Mutating a nanobody against a MazG-type protein

A cysteine stands out on this site, a small, nonpolar side chain on a helix otherwise rich in glutamates. The target is a putative NTP pyrophosphohydrolase containing a MazG catalytic core domain, and the binder is a nanobody.

Target sequence: MKDLIKKIHEQNVKAGWWTDLQTGESLQSTATEPAKRNVPEMLCLVHSEISEAMEGYRKNLMDDKLPHRPMLEVELADAVIRICDMAGGLGLDLEGAIHEKLAFNASRADHKIENRVLENGKKF

Starting nanobody: QVQLQESGGGLVQPGGSLRLSCAASGSISEFKLMGWYRQAPGKQRELVAAIDRIGFSIYADSVKGRFTISRDNAKNTVYLQMNSLKPEDTAVYYCTAIDRVTGPRYWGQGTQVTVSS

Predicted structure:
Amino acid sequence: MKDLIKKIHEQNVKAGWWTDLQTGESLQSTATEPAKRNVPEMLCLVHSEISEAMEGYRKNLMDDKLPHRPMLEVELADAVIRICDMAGGLGLDLEGAIHEKLAFNASRADHKIENRVLENGKKF
Amino acid sequence: QVQLQESGGGLVQPGGSLRLSCAASGSISEFKLMGWYRQAPGKQRELVAAIDRIGFSIYADSVKGRFTISRDNAKNTVYLQMNSLKPEDTAVYYCTAIDRVTGPRYWGQGTQVTVSS
Repeated sequence: MKDLIKKIHEQNVKAGWWTDLQTGESLQSTATEPAKRNVPEMLCLVHSEISEAMEGYRKNLMDDKLPHRPMLEVELADAVIRICDMAGGLGLDLEGAIHEKLAFNASRADHKIENRVLENGKKF
Repeated sequence: QVQLQESGGGLVQPGGSLRLSCAASGSISEFKLMGWYRQAPGKQRELVAAIDRIGFSIYADSVKGRFTISRDNAKNTVYLQMNSLKPEDTAVYYCTAIDRVTGPRYWGQGTQVTVSS
């Protein structure tokens, strides 16, 4: 996953999404400064891809640009692309966080199958 | 080619209200996100509010509770209702939109909002 995150983010940097178009300066985070893009807006754009995925599923649509794929699949991929790009530009260890959360979830009593069949277990 | 046109700016007293509108024209596209940025003299352009196609919206902390964003997808138009205006809301307000299919971001030319006694 780290290689995919790096590939996605480097492609978006090359496309100019992390460059101030007037000054040429980088908008990415550094060791001493936060990223210069609006993080709430980036999160809203991830949400907008989920909104598109819901519409594509509800209407049983194929993607406009990749018409051999369901719109649901492509919009979910677009959301993941935006998340990976944000992790790269903000300097977040997304893969490390995923691995740690998966390990935590595997050890929780409410996620184990034997506990999910008990009255107070988590069903999803 | 898409053009965004803002309207509704002007001079208003503190505590007053304004409603900004932004309409798309030209080769019309659908937008996954529409919103408003503002820039005061000597400051960086900052996000004010944004809204997606289904009505999910975000606001800058400085305007939350006072400003309301809405959109009319059929008209490709976004609105910003600005209530309880303060002198610090004085800025040029820019409409922005992101094309649903192709992905380009568009900017309007801006409209001046001045809050002064």

All structures and outcomes here come from computation, and none has been measured. Numbering is sequential along each chain, with no antibody scheme applied. Each design is made from, and compared with, the parent sequence, meaning the best one so far. The starting nanobody has no reliable predicted binding mode.

1. L33W+F56Y+R100K enlarges a CDR1 leucine, adds a hydroxyl in CDR2 and swaps one basic residue for another in CDR3. None of the original residues has an assignable contact. The design is inferior by the score and is discarded. Its placement is also uncertain, so contacts offer no explanation.

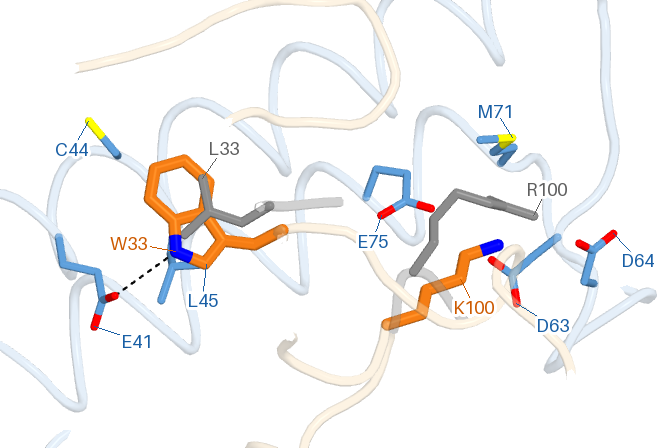
L33W and R100K near target Glu41, Cys44, Leu45 and Glu75, with old side chains gray, new ones orange and target residues blue. In every panel, a dashed line is a polar contact in that particular model; the description keeps to bonds found in a majority of the models.

2. V101F puts an aromatic ring in CDR3, replacing a valine with no known partner. The score is essentially unchanged, and the parent sequence stays. The extra bulk does not give the nanobody a defined place on the target.

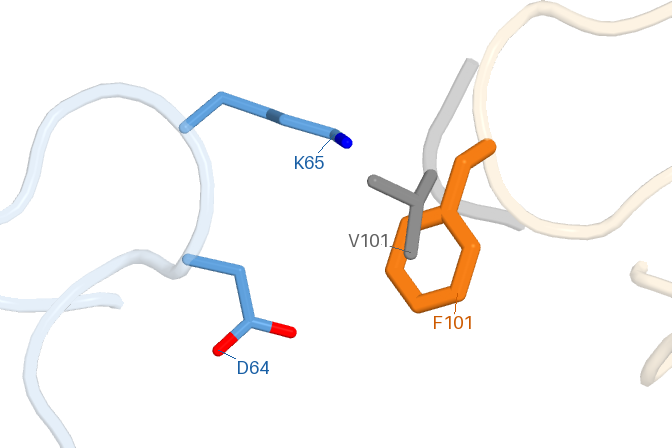
V101F with target Asp64 and Lys65.

3. D52Y+I58Y+R100A+R105L adds two tyrosines to CDR2 and removes two positive charges from CDR3, all at positions without established contacts. By the score, the result is inferior, and it remains unplaced. Losing arginines could be costly against an acidic target, but four simultaneous mutations leave that a guess.

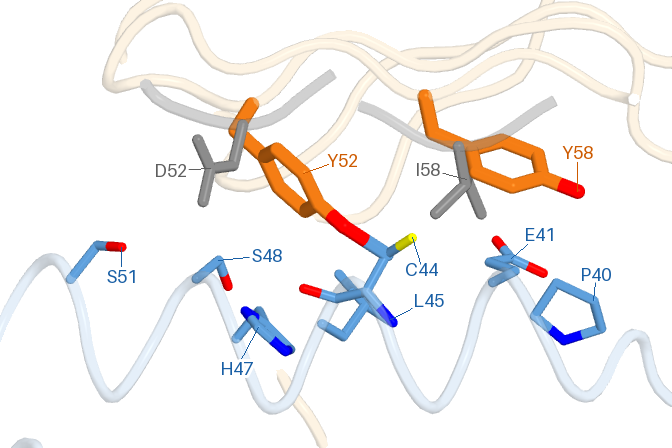
D52Y and I58Y beside target Pro40, Cys44, His47 and Ser48.

4. V101I lengthens the same unplaced CDR3 valine by one carbon. The design comes out about level with the parent sequence and is not kept. Neither larger hydrophobic residue tried here is enough to settle the complex.

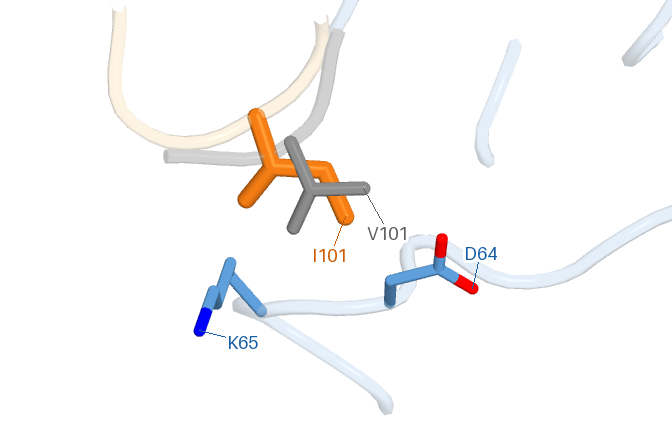
V101I with target Asp64 and Lys65.

5. I58S trades a CDR2 isoleucine, whose partners are unknown, for a small polar residue. The score hardly moves, so isoleucine stays. With neither version docked convincingly, this says little about what the position needs in a formed interface.

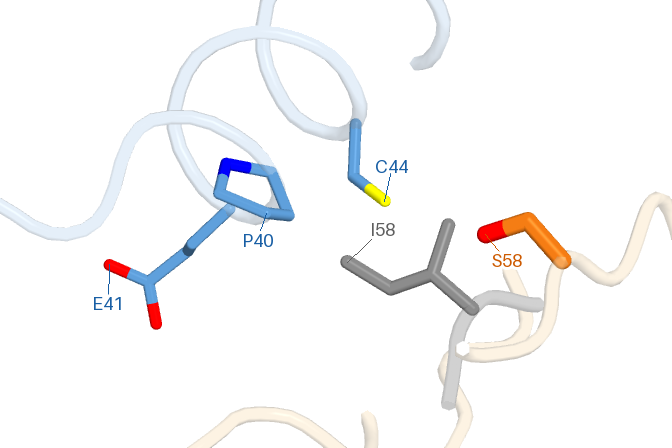
I58S near target Pro40, Glu41 and Cys44.

6. L33S+D52L+R53K+I58K changes one CDR1 residue and three in CDR2, again with no trustworthy contacts to start from. This combination is inferior by the score and is dropped. No clear binding mode emerges, and the loss cannot be traced to any one mutation.

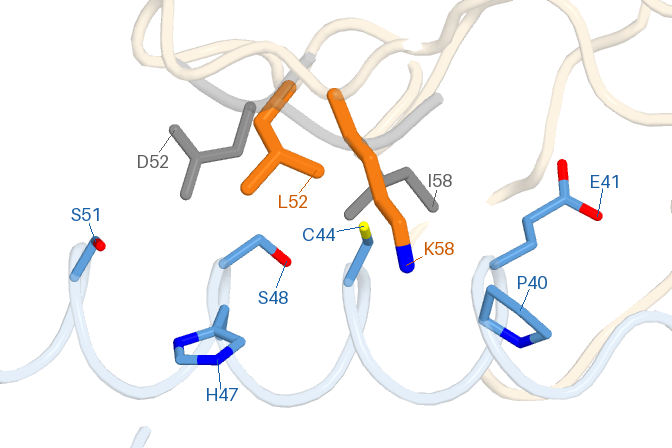
D52L and I58K beside target Pro40, Cys44, His47 and Ser48.

7. D52Q replaces a CDR2 aspartate, so far without a defined partner, with a longer, neutral amide. The design is superior by the score and becomes the parent sequence. The nanobody now has a credible predicted position, with its Gln52 lying against target Cys44 and Ser48 and hydrogen bonding to His47 and the backbone of Cys44. Removing a negative charge near an acidic helix probably helps, as may the longer reach.

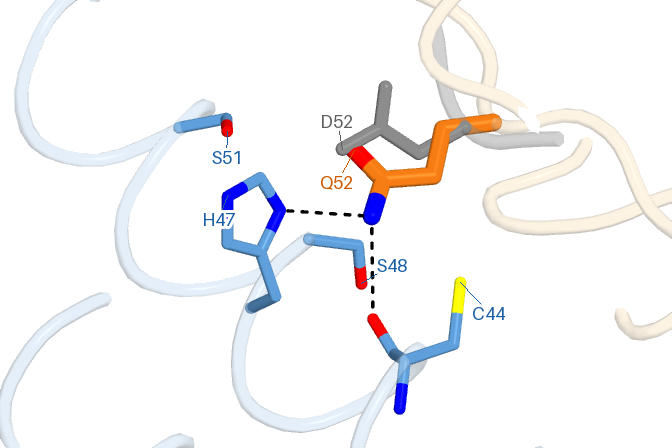
D52Q with target Cys44, His47, Ser48 and Ser51.

8. L33F+F56Q+P104V alters all three loops. In the parent sequence, Leu33 rests on target Glu41 and Leu45, Phe56 leans on His47, and Pro104 only grazes Trp17. The variant is far inferior by the score and is set aside. The defined binding mode disappears. A ring at position 33 may crowd the helix, though the other two mutations could equally be responsible.

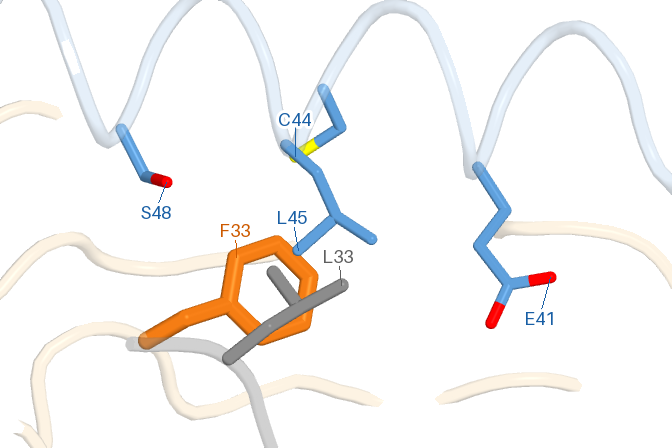
L33F against target Glu41, Cys44, Leu45 and Ser48.

9. I58V removes one carbon from the binder isoleucine that covers target Pro40 and Cys44. That leaves the design inferior by the score, so Ile58 stays. The nanobody can no longer be placed reliably, which suggests that valine is too short for this nonpolar patch. Serine presumably cost nothing in design 5 because there was no settled interface to lose.

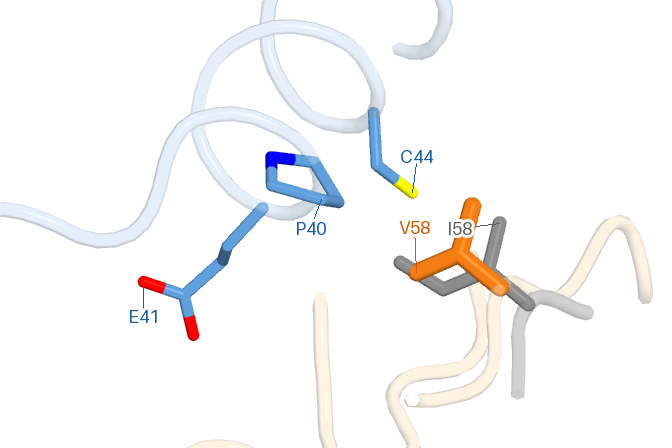
I58V with target Pro40, Glu41 and Cys44.

10. I54V+R105Y shortens binder Ile54, which touches target Ser51, and replaces Arg105, which forms a salt bridge with target Glu41. The pair is inferior by the score and is not carried forward. The predicted placement becomes uncertain again. Tyrosine cannot supply the charge that paired with Glu41, a plausible cause, but the shorter valine may contribute.

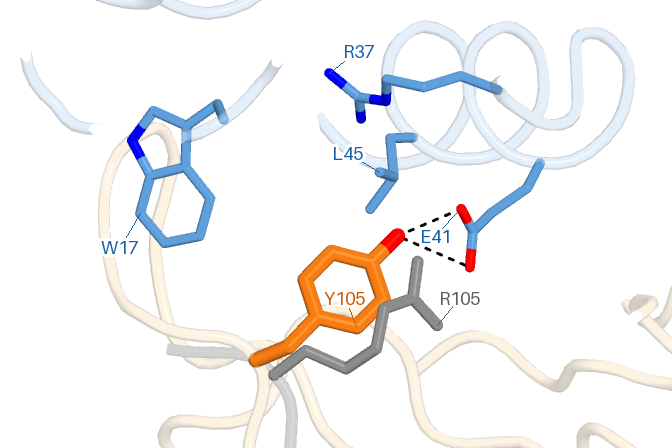
R105Y near target Trp17, Arg37, Glu41 and Leu45.

11. K32L+I54L introduces two leucines. Binder Lys32 lies along target Glu49 and forms salt bridges with it and Glu75, while Ile54 touches Ser51. By the score this design is superior, and both mutations are kept. Leu32 spreads across target Leu45, Ser48, Glu49 and Glu52, and Leu54 reaches Glu55 as well as Ser51. Binder Arg100 also picks up a salt bridge with Glu75. Broader packing, with arginine taking over one of lysine's partners, may explain the gain, although neither leucine is tested alone.

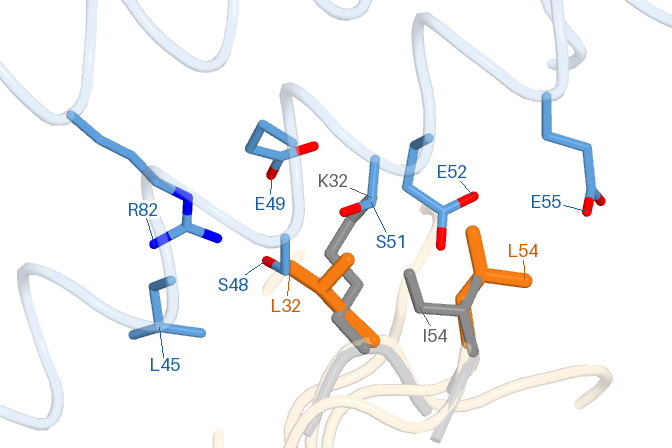
K32L and I54L along target Leu45, Ser48, Glu49, Ser51, Glu52 and Glu55.

12. L33M+Q52H+F56A replaces three residues on the target helix. Binder Leu33 contacts Glu41 and Leu45, Gln52 sits on Cys44 and Ser48 with hydrogen bonds to His47 and the Cys44 backbone, and Phe56 meets His47. The score marks the design as far inferior, and it is dropped. No dependable complex remains. Disturbing two partners of His47 together with the Leu45 contact may be too much at once.

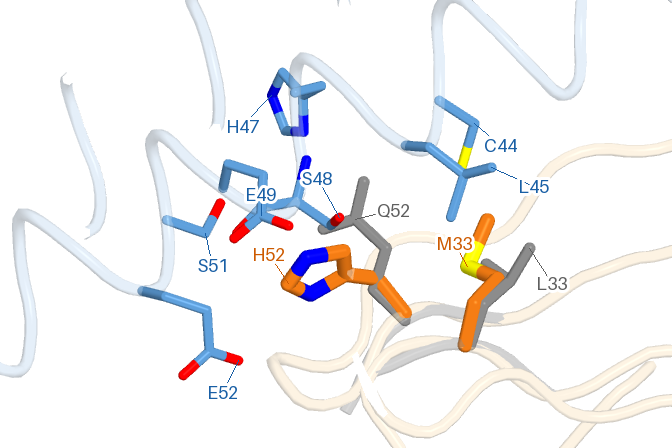
L33M and Q52H laid onto the earlier design's pose, near target Cys44, Leu45, His47 and Ser48.

13. Q52I+I58W+R105K changes the binder glutamine that hydrogen bonds to target Cys44 and His47, the isoleucine over Pro40 and Cys44, and the arginine paired with Glu41. The result is superior by the score and takes over as the parent sequence. Ile52 fits against Cys44, His47 and Ser48, Trp58 covers Pro40 and Cys44, and Lys105 keeps the salt bridge while lying along Glu41.

Elsewhere on the binder, Leu33 gains target Cys44, and Leu47 and Ile98 gain Glu41, while Tyr37 loses its packing on Glu41 and Val101 leaves Lys65. Glutamine's hydrogen bonds are evidently dispensable in this combination, perhaps because more nonpolar surface now surrounds the cysteine.

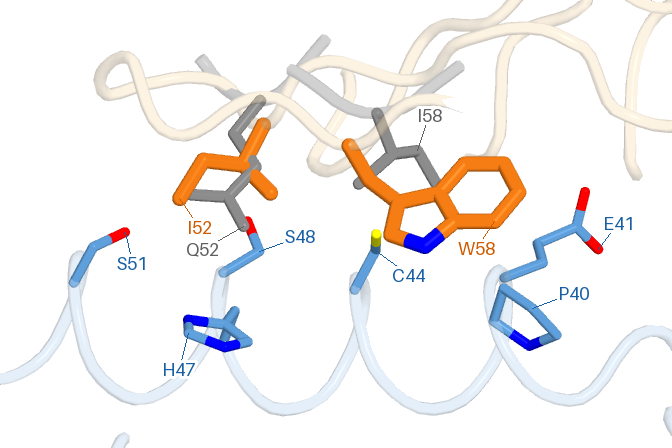
Q52I and I58W with target Pro40, Cys44, His47 and Ser48.

14. I28L swaps isomers at a CDR1 position that has no consistent contact with the target. The two sequences score about the same, so Ile28 remains. Leucine finds no lasting partner either, which fits the neutral result. Nearby, binder Leu32 shifts a contact from target Glu52 to Leu45.

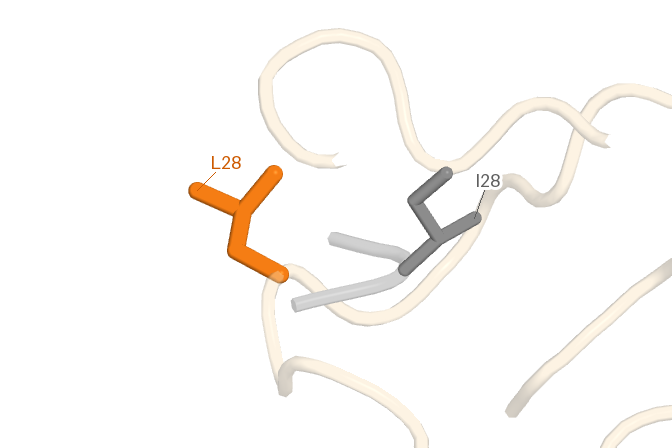
I28L, with the old binder laid onto the new pose and no target residue close enough to draw.

15. L33F+R53T+L54V acts on binder Leu33, which covers target Cys44 and Leu45, on Arg53, which forms salt bridges with Glu52 and Glu55, and on Leu54, which spans Ser51, Glu52 and Glu55. This design is far inferior by the score and is rejected. Phe33 touches Glu41 and Cys44 but misses Leu45, Thr53 just brushes Glu52, and Val54 retains only Ser51. Binder Trp58 also loses Cys44, while Leu47 gains Pro40. The two lost salt bridges are a likely cost, but packing suffers too, so the blame cannot be divided.

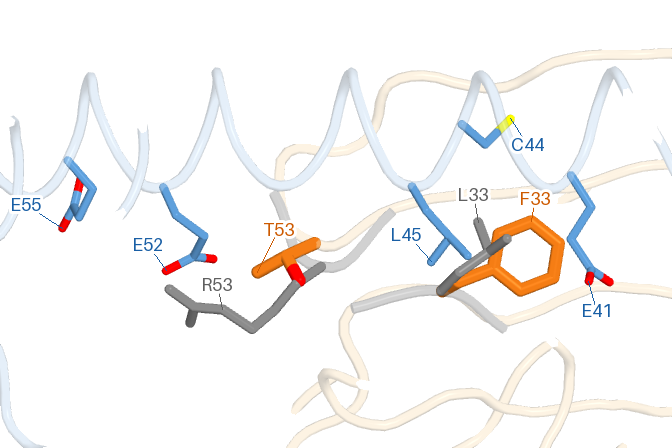
L33F and R53T with target Glu41, Cys44, Leu45, Glu52 and Glu55.

16. I52D restores the starting aspartate in place of the binder isoleucine that sits on target Cys44, His47 and Ser48. The reversion is inferior by the score, and Ile52 stays. Asp52 keeps Ser48 and hydrogen bonds to Ser51 but loses Cys44 and His47, with minor contact shifts at binder Leu32 and Leu47. Together with design 7, this suggests that a short, charged side chain suits the spot poorly, even when it finds a hydrogen bond.

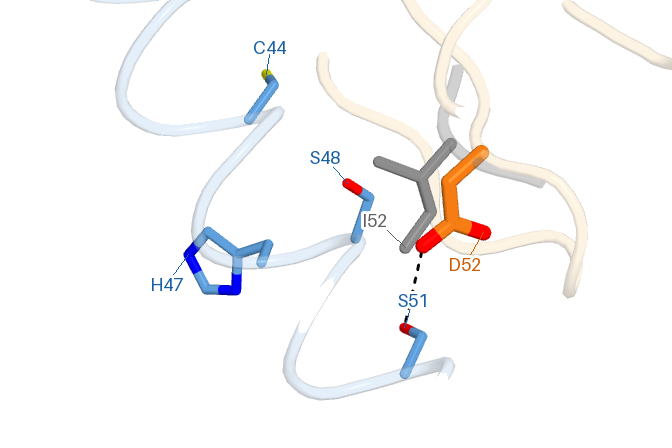
I52D with target Cys44, His47, Ser48 and Ser51.

17. S29L+F56D+S57T+P104L changes binder Phe56, which leans on target His47, and three residues with no persistent contact. The design is superior by the score, and all four mutations are adopted. Asp56 stays against His47 and adds a hydrogen bond to it, Leu104 skims Trp17, and Leu29 and Thr57 have no regular partner. Binder Leu32 gains target Leu45, framework Tyr37 gains Asn38, and Leu47 trades Asn38 for Pro40. The new hydrogen bond is an attractive explanation, but no design isolates it.

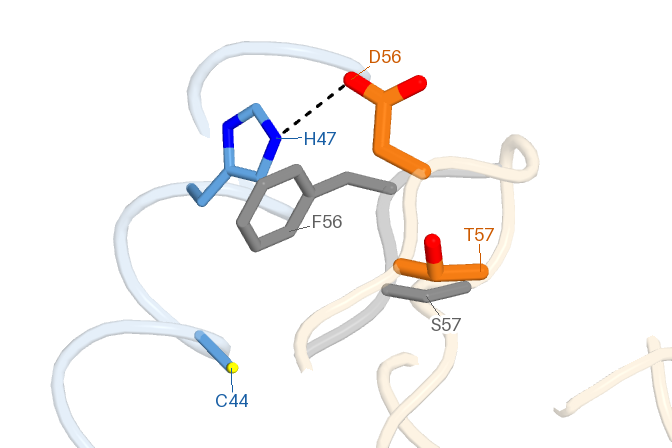
F56D and S57T near target Cys44 and His47.

Design 17 is the best overall and is far superior to the start by the score, though its predicted interface carries only moderate confidence. It differs from the start by S29L+K32L+D52I+I54L+F56D+S57T+I58W+P104L+R105K.

Final nanobody: QVQLQESGGGLVQPGGSLRLSCAASGSILEFLLMGWYRQAPGKQRELVAAIIRLGDTWYADSVKGRFTISRDNAKNTVYLQMNSLKPEDTAVYYCTAIDRVTGLKYWGQGTQVTVSS

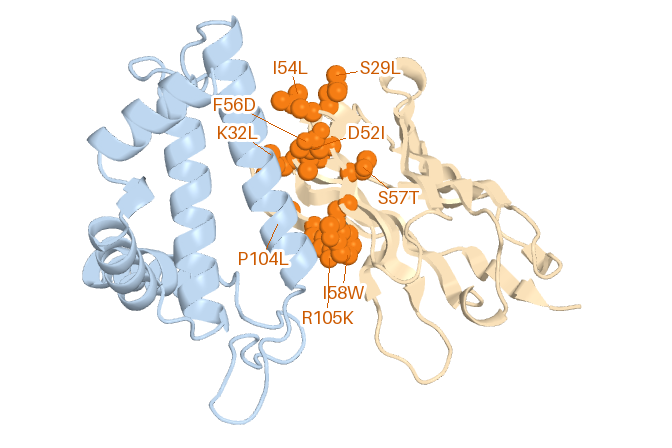
The whole final complex, with the target pale blue, the binder pale orange and side chains that differ from the start as orange spheres.

The predictions favor nonpolar cover along the target helix from Pro40 to Glu55. The best evidence comes from single mutations at binder positions 52 and 58. Position 52 favors an uncharged residue that reaches His47 and Ser48, with glutamine and isoleucine each beating aspartate. Position 58 needs enough bulk for Pro40 and Cys44, as isoleucine or tryptophan provides. Binder Leu32 and Leu33 cover target Leu45, Leu54 spans Ser51 to Glu55, and framework Leu47 and CDR3 Ile98 rest against Glu41.

Around that core, the models favor basic binder residues facing the target's glutamates: Arg53 at Glu52, Arg100 at Glu52 and Glu75, and Lys105 at Glu41. Binder Tyr37 hydrogen bonds to Glu41, and Asp56 to His47, so an acidic residue can be accommodated where it has a suitable partner.

The clearest things to avoid are aspartate at binder position 52 and valine at 58. Replacing Leu33, shortening position 54 to valine and removing the positive charge at 53, 100 or 105 also look unfavorable, but those mutations appear only in combinations, so the case against each is weaker.